The target is an archaeal OB domain-containing protein, or possibly one domain of it, and the starting design is an 82-residue minibinder. All the structures and binding outcomes described here come from computation, and none has been measured.

Target: MRQSKSTHRAKKTQAYRQKVSELVADSPVHRIELVLLRVYPRRMVYSDQYVGPVAAACGRDETGIVGVVLWNEQIEKVKVGDVLRIESGWCRSRNGELVVSTGKNGTMQILHR

Starting design: QLSEEERLIAERAEAVAEKGRYRRLEGMIVANVDVEYDGKPHRALFIFDADGRLDQALVADDDLSREERIEILKLALEQLEQ

In silico complex, binder last:
């Protein structure tokens, strides 16, 4: 790995945001920024890996629309029209459509309200 | 008449976006406006492409008629135009 010469490029690459059109199922999402268009009513999930409230949502950027999964306290934090940043998240396919979430290790931040 | 009202809303929103009233994200401009209509709070959302053309306008609540949605968008535009 070219450590010394690529340090500044790695920082700029780490600041790069992925666009909805670039998302791939079953892949990490390093940084994506979405405006929320709709948040659906929460429901309880009881699975081996998660027990708690979940809400589906719909977000977009300039390249397209993607599903968003909101977990637990994230649901109460957001409103339609918020611009969210998800970092270290995950993209998966559900019923043939892509969804993005923080997963277990990602973060969510509201940039604009 | 309904199509004309929607066209006029777009023209007014684009005029506000041209003046640089709201925050630019990479690739789009987003404006959120909280208004009161019929005694209840509502949020209007305007999304513009990078050229300032209106791409989408919506009201957060789902149980509104088209006429109610248009009135809320007009109220939001009055605030943005100030």
């Amino acid at each position: 790995m070219r450590q010394s010469k690529s340090t500044h490029r790695a920082k700029k690459t780490q600041a790069y945001r992925q666009k909805v059109s670039e998302l791939v199922a079953d892949s990490p999402v390093h940084r994506i920024e979405l405006v929320l268009l709709r948040v659906y009513p929460r429901r309880m999930v009881y699975s081996d890996q998660y027990v708690g409230p979940v809400a589906a949502a719909c977000g977009r950027d300039e390249t397209g629309i993607v599903g968003v999964v909101l977990w637990n306290e994230q649901i109460e934090k957001v409103k339609v029209g918020d611009v969210l940043r998800i970092e270290s998240g995950w993209c998966r396919s559900r019923n043939g459509e892509l969804v993005v979430s923080t997963g277990k290790n990602g973060t969510m931040q509201i940039l604009h309200r | 008449q309904l199509s004309e009202e929607e066209r006029l809303i777009a023209e007014r929103a684009e005029a506000v976006a041209e003046k640089g009233r709201y925050r630019r994200l990479e690739g789009m401009i987003v404006a959120n406006v909280d208004v009161e209509y019929d005694g209840k709070p509502h949020r209007a959302l305007f999304i513009f492409d990078a050229d300032g053309r209106l791409d989408q306008a919506l009201v957060a609540d789902d149980d509104l008629s088209r006429e109610e949605r248009i009135e809320i968008l007009k109220l939001a535009l009055e605030q943005l135009e100030q």

The binder lays three strands and their neighboring loops against a largely stranded surface of the target. In the middle, binder Met28, Leu45, Ala60 and Leu58 cover a nonpolar patch formed by target Val35, Leu37, Val80 and Gly81, while binder Asn32 hydrogen-bonds to the backbone of that glycine. Target Arg60 meets three binder residues: Ile47 packs against it, Asp55 forms a salt bridge and Gln56 makes a hydrogen bond. Further salt bridges join binder Glu26, Arg43 and Asp62 to target Arg17, Asp82 and Arg38, respectively. Binder Arg23 and Leu25 rest on target His112 and Val83.

Each candidate carries mutations in the binder and is compared with the current lead, initially the starting design.

The first candidate is V30H, and computed binding goes down. Val30, on the binder's first strand, only grazes target Val35 and Gly81. Histidine packs on Val35 and hydrogen-bonds to the Gly81 backbone, but binder Leu45 loses its contact with Val35. The new bond may not repay the cost of placing a polar ring on a nonpolar patch.

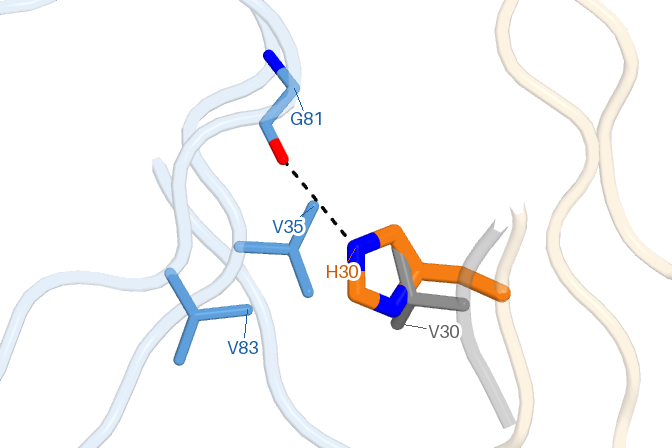
V30H beside target Val35, Gly81 and Val83, with the old side chain in gray, the new one in orange and target residues in blue. Dashes in these pictures mark polar contacts in a single prediction; some don't hold up in repeat predictions, and the text doesn't count them.

With Q56F, on the third strand, computed binding falls sharply. Binder Gln56 offers its amide oxygen to the guanidinium group of target Arg60. Phenylalanine cannot replace that hydrogen bond and finds no lasting contact. Binder Glu26 also comes close to the like-charged target Glu62.

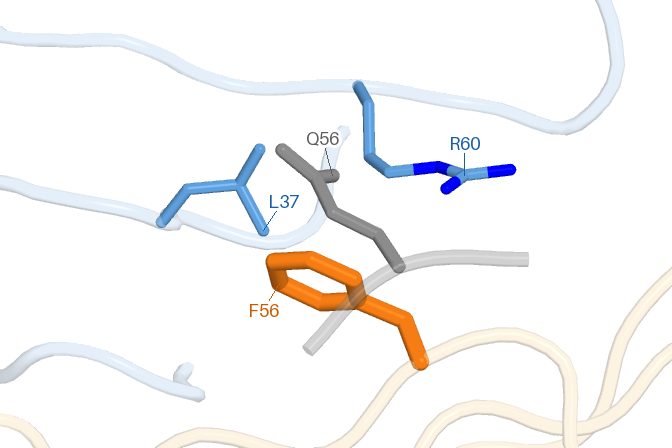
Q56F with target Leu37 and Arg60.

Q56Y, at the same position, lowers computed binding. Tyrosine does pack on target Leu37, which may explain why it costs less than phenylalanine, but the hydrogen bond to target Arg60 is again missing. The two results suggest that this position needs a polar partner for the arginine more than it needs bulk.

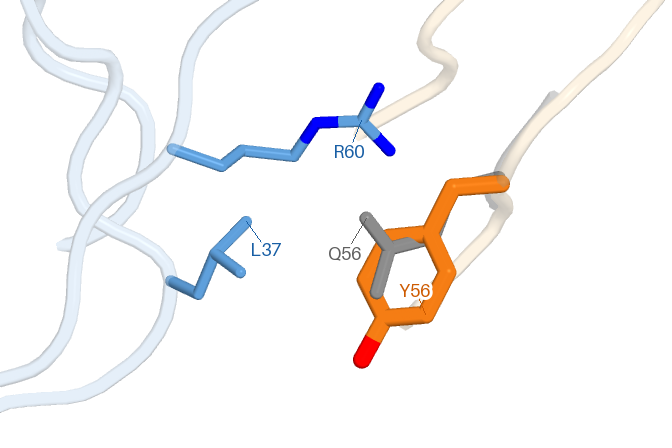
Q56Y with target Leu37 and Arg60.

For E26D/Q56R, computed binding goes down. The shorter acid at binder loop position 26 keeps the salt bridge and backbone hydrogen bond to target Arg17 but no longer packs against it. Binder Arg56 replaces the hydrogen bond to target Arg60 with two positive charges close together. That repulsion is a plausible cause, although the mutations are not separated.

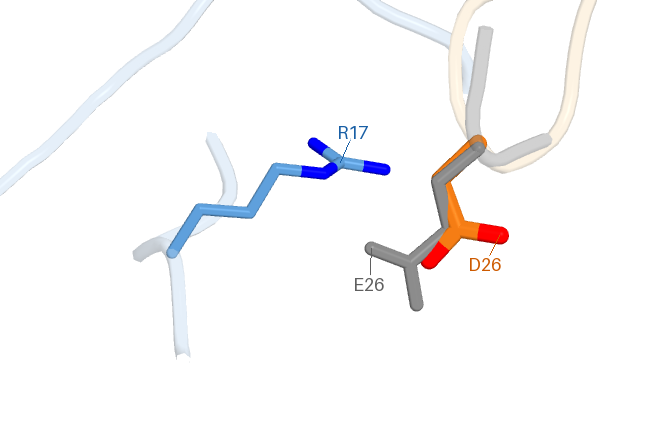
E26D with target Arg17.

G27K reduces computed binding. Binder Gly27, in a loop, barely reaches target Arg17 and Glu62. Lysine packs on Glu62, and binder Arg23 gains packing on target Val83 and Leu111 while approaching the like-charged target Arg85. Binder Glu26 loses its backbone hydrogen bond to Arg17, so a side chain at position 27 may disturb a loop shape that glycine allows.

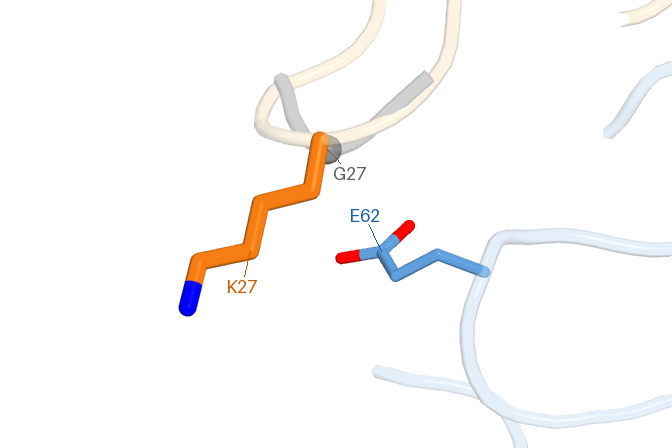
G27K with target Glu62.

The candidate R23N/L45D/I47A sends computed binding far down, and no reliable pose emerges. It replaces the binder residues that pack on target His112, on Val35 and Gly81, and on Arg60. Burying an aspartate at position 45 would be costly, and alanine offers much less surface than isoleucine, but the loss cannot be assigned to one mutation.

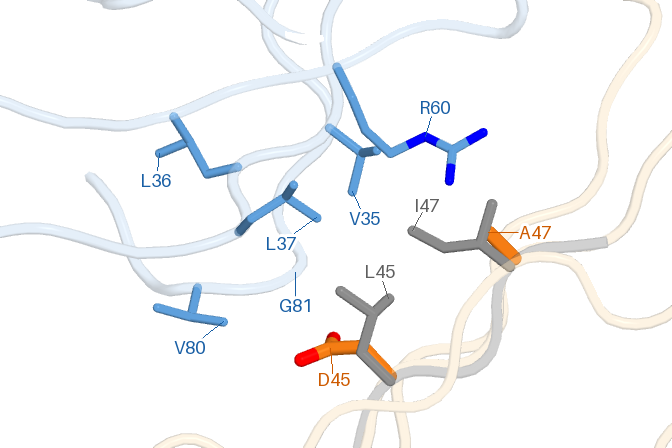
L45D/I47A laid onto the earlier design's pose, with target Val35, Leu36, Leu37, Arg60, Val80 and Gly81.

Computed binding drops with R43D, on the second strand. Binder Arg43 lies near the positive target residues Lys79 and Arg113, so an acid might seem a better match. Yet the arginine also forms a salt bridge with target Asp82 and hydrogen-bonds to the backbone of target Val80, whereas aspartate merely packs on Val80. Binder Asn32 loses its hydrogen bond too, and Leu45 leaves target Val35. These losses apparently outweigh the relief from repulsion.

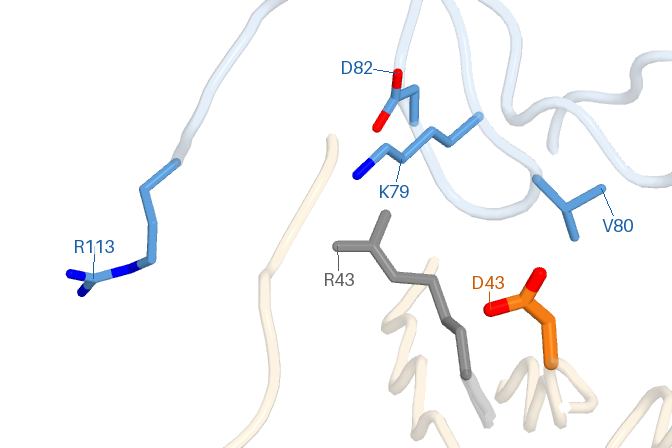
R43D with target Lys79, Val80, Asp82 and Arg113.

G27D/A60F brings a large fall in computed binding. Binder Asp27 forms a salt bridge with target Lys19 but sits against the like-charged target Glu62, and binder Glu26 again loses its backbone hydrogen bond. At binder loop position 60, alanine touches only target Val80, while phenylalanine spreads onto Leu37 and Gly81 as binder Asn32 loses its packing on Gly81. Crowding by the ring, strain in the glycine loop, or both could be responsible.

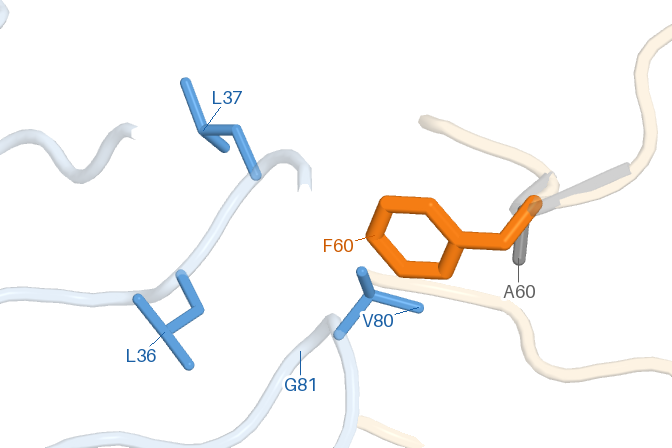
A60F with the old binder laid onto the new pose, beside target Leu36, Leu37, Val80 and Gly81.

With V30L, computed binding goes up. Leucine reaches one carbon farther than valine and packs on target Val35, while binder Leu45 shifts from Val35 to target Val80. Histidine also reached Val35, so the gain probably comes from covering this patch with a wholly nonpolar side chain. This candidate becomes the current lead.

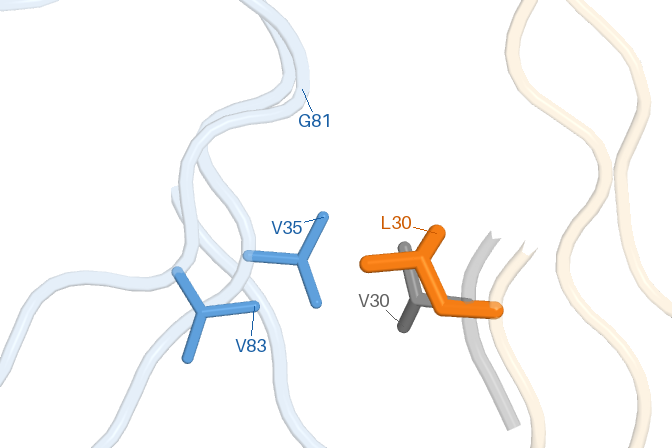
V30L with target Val35, Gly81 and Val83.

E26Q/A60F takes computed binding steeply down. Binder Gln26 still packs on target Arg17 but has neither the salt bridge nor the backbone hydrogen bond. Binder Phe60 again covers target Leu37, Val80 and Gly81, and binder Leu45 loses the latter two. Binder Met28 also trades target Val35 for Glu62. Both candidates carrying Phe60 fare badly, which suggests that the ring displaces its neighbors, though it is never tested alone.

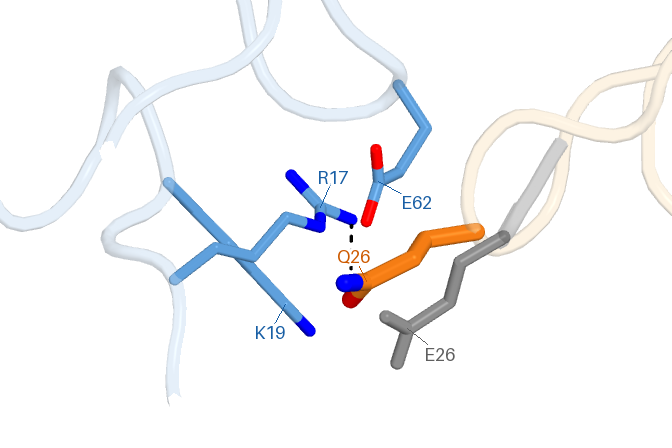
E26Q with target Arg17, Lys19 and Glu62.

For L30I/L45K/D55E, computed binding is much lower and the binder has no dependable placement. The mutations alter the branching of the side chain on target Val35, put a charge where leucine covered target Val80 and Gly81, and lengthen the acid paired with target Arg60. The lysine is the most drastic change chemically, but its share is unknown.

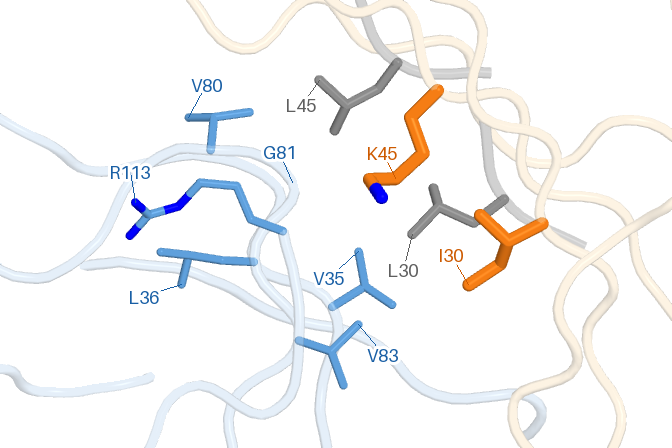
L45K/L30I with target Val35, Leu36, Val80, Gly81, Val83 and Arg113.

E26K/M28Y/Q56G causes a steep decline in computed binding, with no trustworthy pose. It reverses the charge facing target Arg17, substitutes a rigid ring for the flexible methionine on target Val35 and Asp61, and removes the amide that bonds to target Arg60. Any of these could contribute.

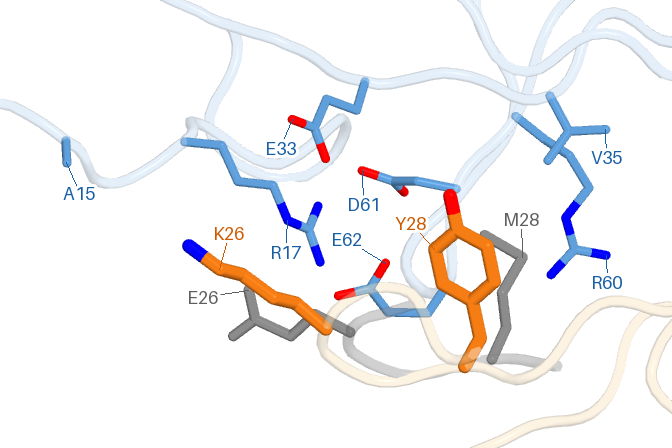
M28Y/E26K with target Ala15, Arg17, Glu33, Val35, Arg60, Asp61 and Glu62.

With R23I/R43D, computed binding stays about level. Binder Ile23 packs on target His112 as arginine did. Binder Asp43 makes no steady contact, giving up the salt bridge to target Asp82 along with the nearby like charges. Binder Leu58 gains packing on target Leu37, while Asn32 leaves target Gly81 and Leu45 leaves target Val80. Because R43D alone was unfavorable, isoleucine may be compensating, although the background now also includes Leu30. The current lead is retained.

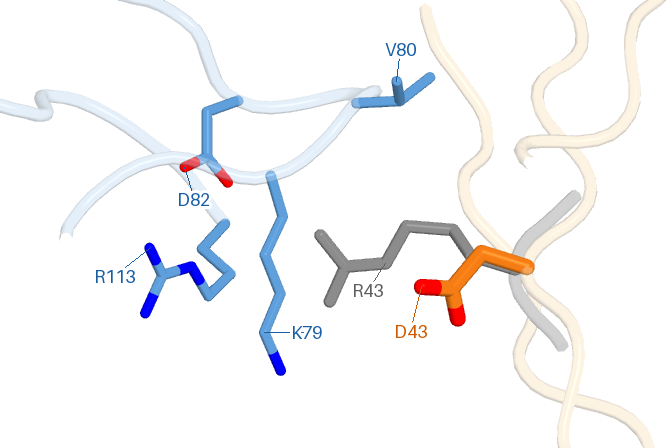
R43D with target Lys79, Val80, Asp82 and Arg113.

Q56F/A60N/R69F lowers computed binding greatly and leaves the pose uncertain. It repeats the loss of the amide facing target Arg60, places a polar group where alanine met target Val80, and changes a residue on the binder's second helix that had no steady target contact. Q56F was very costly by itself and may be enough to explain the result.

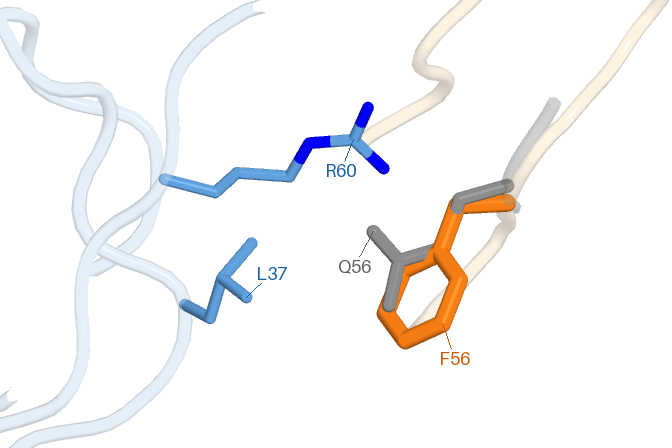
Q56F with target Leu37 and Arg60.

Computed binding rises with Y22H/R23Y. Binder loop position 22 has no lasting target contact before or after. Binder Tyr23 keeps the packing on target His112 and adds target Val83, while binder Glu26 gains a salt bridge to target Lys19 and stops packing on Arg17. A broad, uncharged ring plausibly suits the valine and histidine better than arginine does, though His22 could help indirectly. Both mutations pass into the current lead.

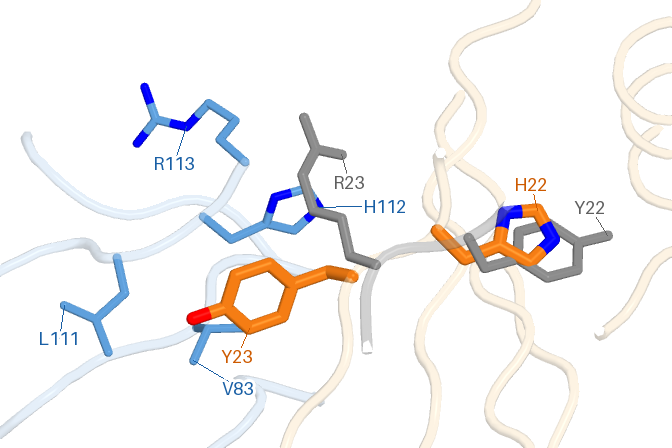
R23Y/Y22H with target Val83, Leu111, His112 and Arg113.

R43T/L45V moves computed binding down. Binder Thr43 only brushes target Lys79 and Val80, without arginine's salt bridge to Asp82 or its hydrogen bond to the Val80 backbone. Binder Val45 retains leucine's contacts with target Val80 and Gly81. The contacts point toward position 43, but the smaller valine may also fill its space less well.

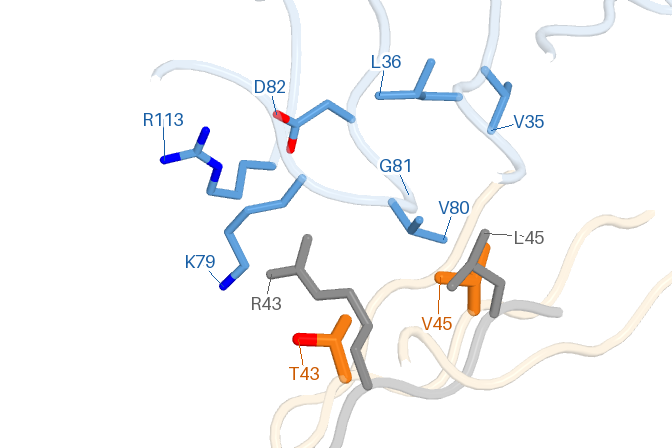
R43T/L45V with target Val35, Leu36, Lys79, Val80, Gly81, Asp82 and Arg113.

D62E leaves computed binding essentially unchanged. The longer acid in this binder loop keeps the salt bridge to target Arg38 and adds some packing against it. Either length seems to serve, and the current lead keeps aspartate.

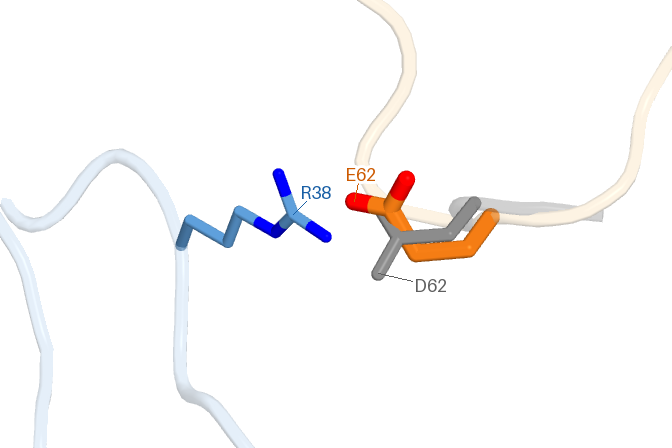
D62E with target Arg38.

For E26G/K40E/F48L, computed binding goes up. Binder Glu26 had salt bridges to target Arg17 and Lys19 but lay near the negative target Glu62. Glycine gives up the attractions and the repulsion, scarcely touching the target. Binder positions 40 and 48, on the second strand, make no steady contact in either form. Binder Leu25 gains target Leu34, while Met28 loses target Val35 and Leu45 loses target Val80. These contacts do not clearly explain the gain; a freer loop or a more negative binder facing a basic target might contribute. All three mutations join the current lead.

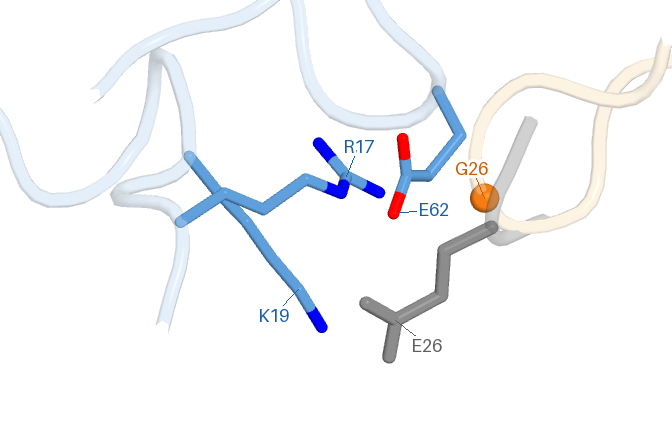
E26G with target Arg17, Lys19 and Glu62.

G26A/L30Q/L45Q drives computed binding far down. Binder Ala26 touches the target as lightly as glycine, though binder Leu25 loses target Leu34. Binder Gln30 still packs on target Val35 and adds a hydrogen bond to the Gly81 backbone. Binder Gln45 bonds to the backbone of target Leu36 and stays on Gly81 but leaves Val35. As with His30, new hydrogen bonds seem a poor exchange for nonpolar cover, although the alanine may share the blame.

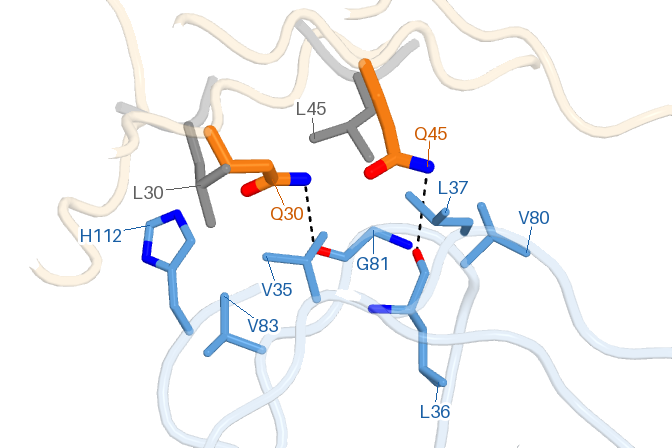
L45Q/L30Q with target Val35, Leu36, Leu37, Val80, Gly81, Val83 and His112.

The best design overall carries Y22H/R23Y/E26G/V30L/K40E/F48L. Its computed binding is far above that of the starting design, and its interface is predicted with confidence.

Final design: QLSEEERLIAERAEAVAEKGRHYRLGGMILANVDVEYDGEPHRALFILDADGRLDQALVADDDLSREERIEILKLALEQLEQ

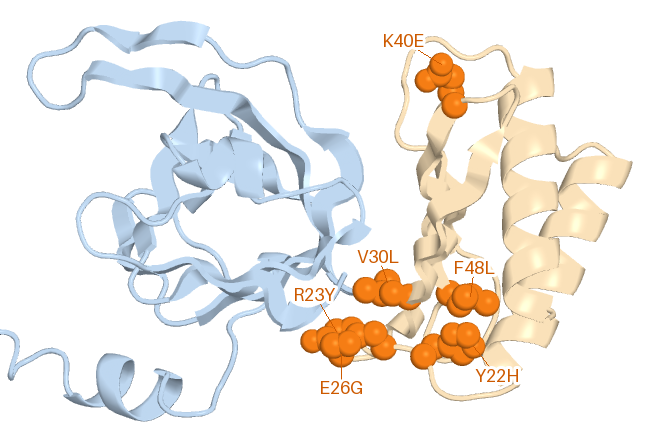
The final complex, with the target in pale blue, the binder in pale orange and the side chains that differ from the start as orange spheres.

Against this target, the predictions favor a nonpolar center ringed by well-matched polar groups. Target Val35, Leu37, Val80 and Gly81 are best covered by leucines at binder positions 30, 45 and 58 and a small residue at 60, with binder Asn32 bonding to the Gly81 backbone. Target Arg60 is served by binder Ile47, the acid at 55 and especially the amide of Gln56. Target Arg38 accepts either acid at binder position 62, and binder Arg43 is worth keeping for target Asp82 despite its positive neighbors. At the edge, the favored design has a tyrosine at 23 on target Val83 and His112, followed by binder Leu25, glycines at 26 and 27, and Met28.

The predictions argue against polar or charged side chains at binder positions 30 and 45, aromatic or positive ones at 56, a large ring at 60 and charged replacements for Gly27. The evidence is firmest at positions 27, 30, 43, 56 and 62, where mutations are tested singly; elsewhere it rests on combinations or on modelled contacts alone.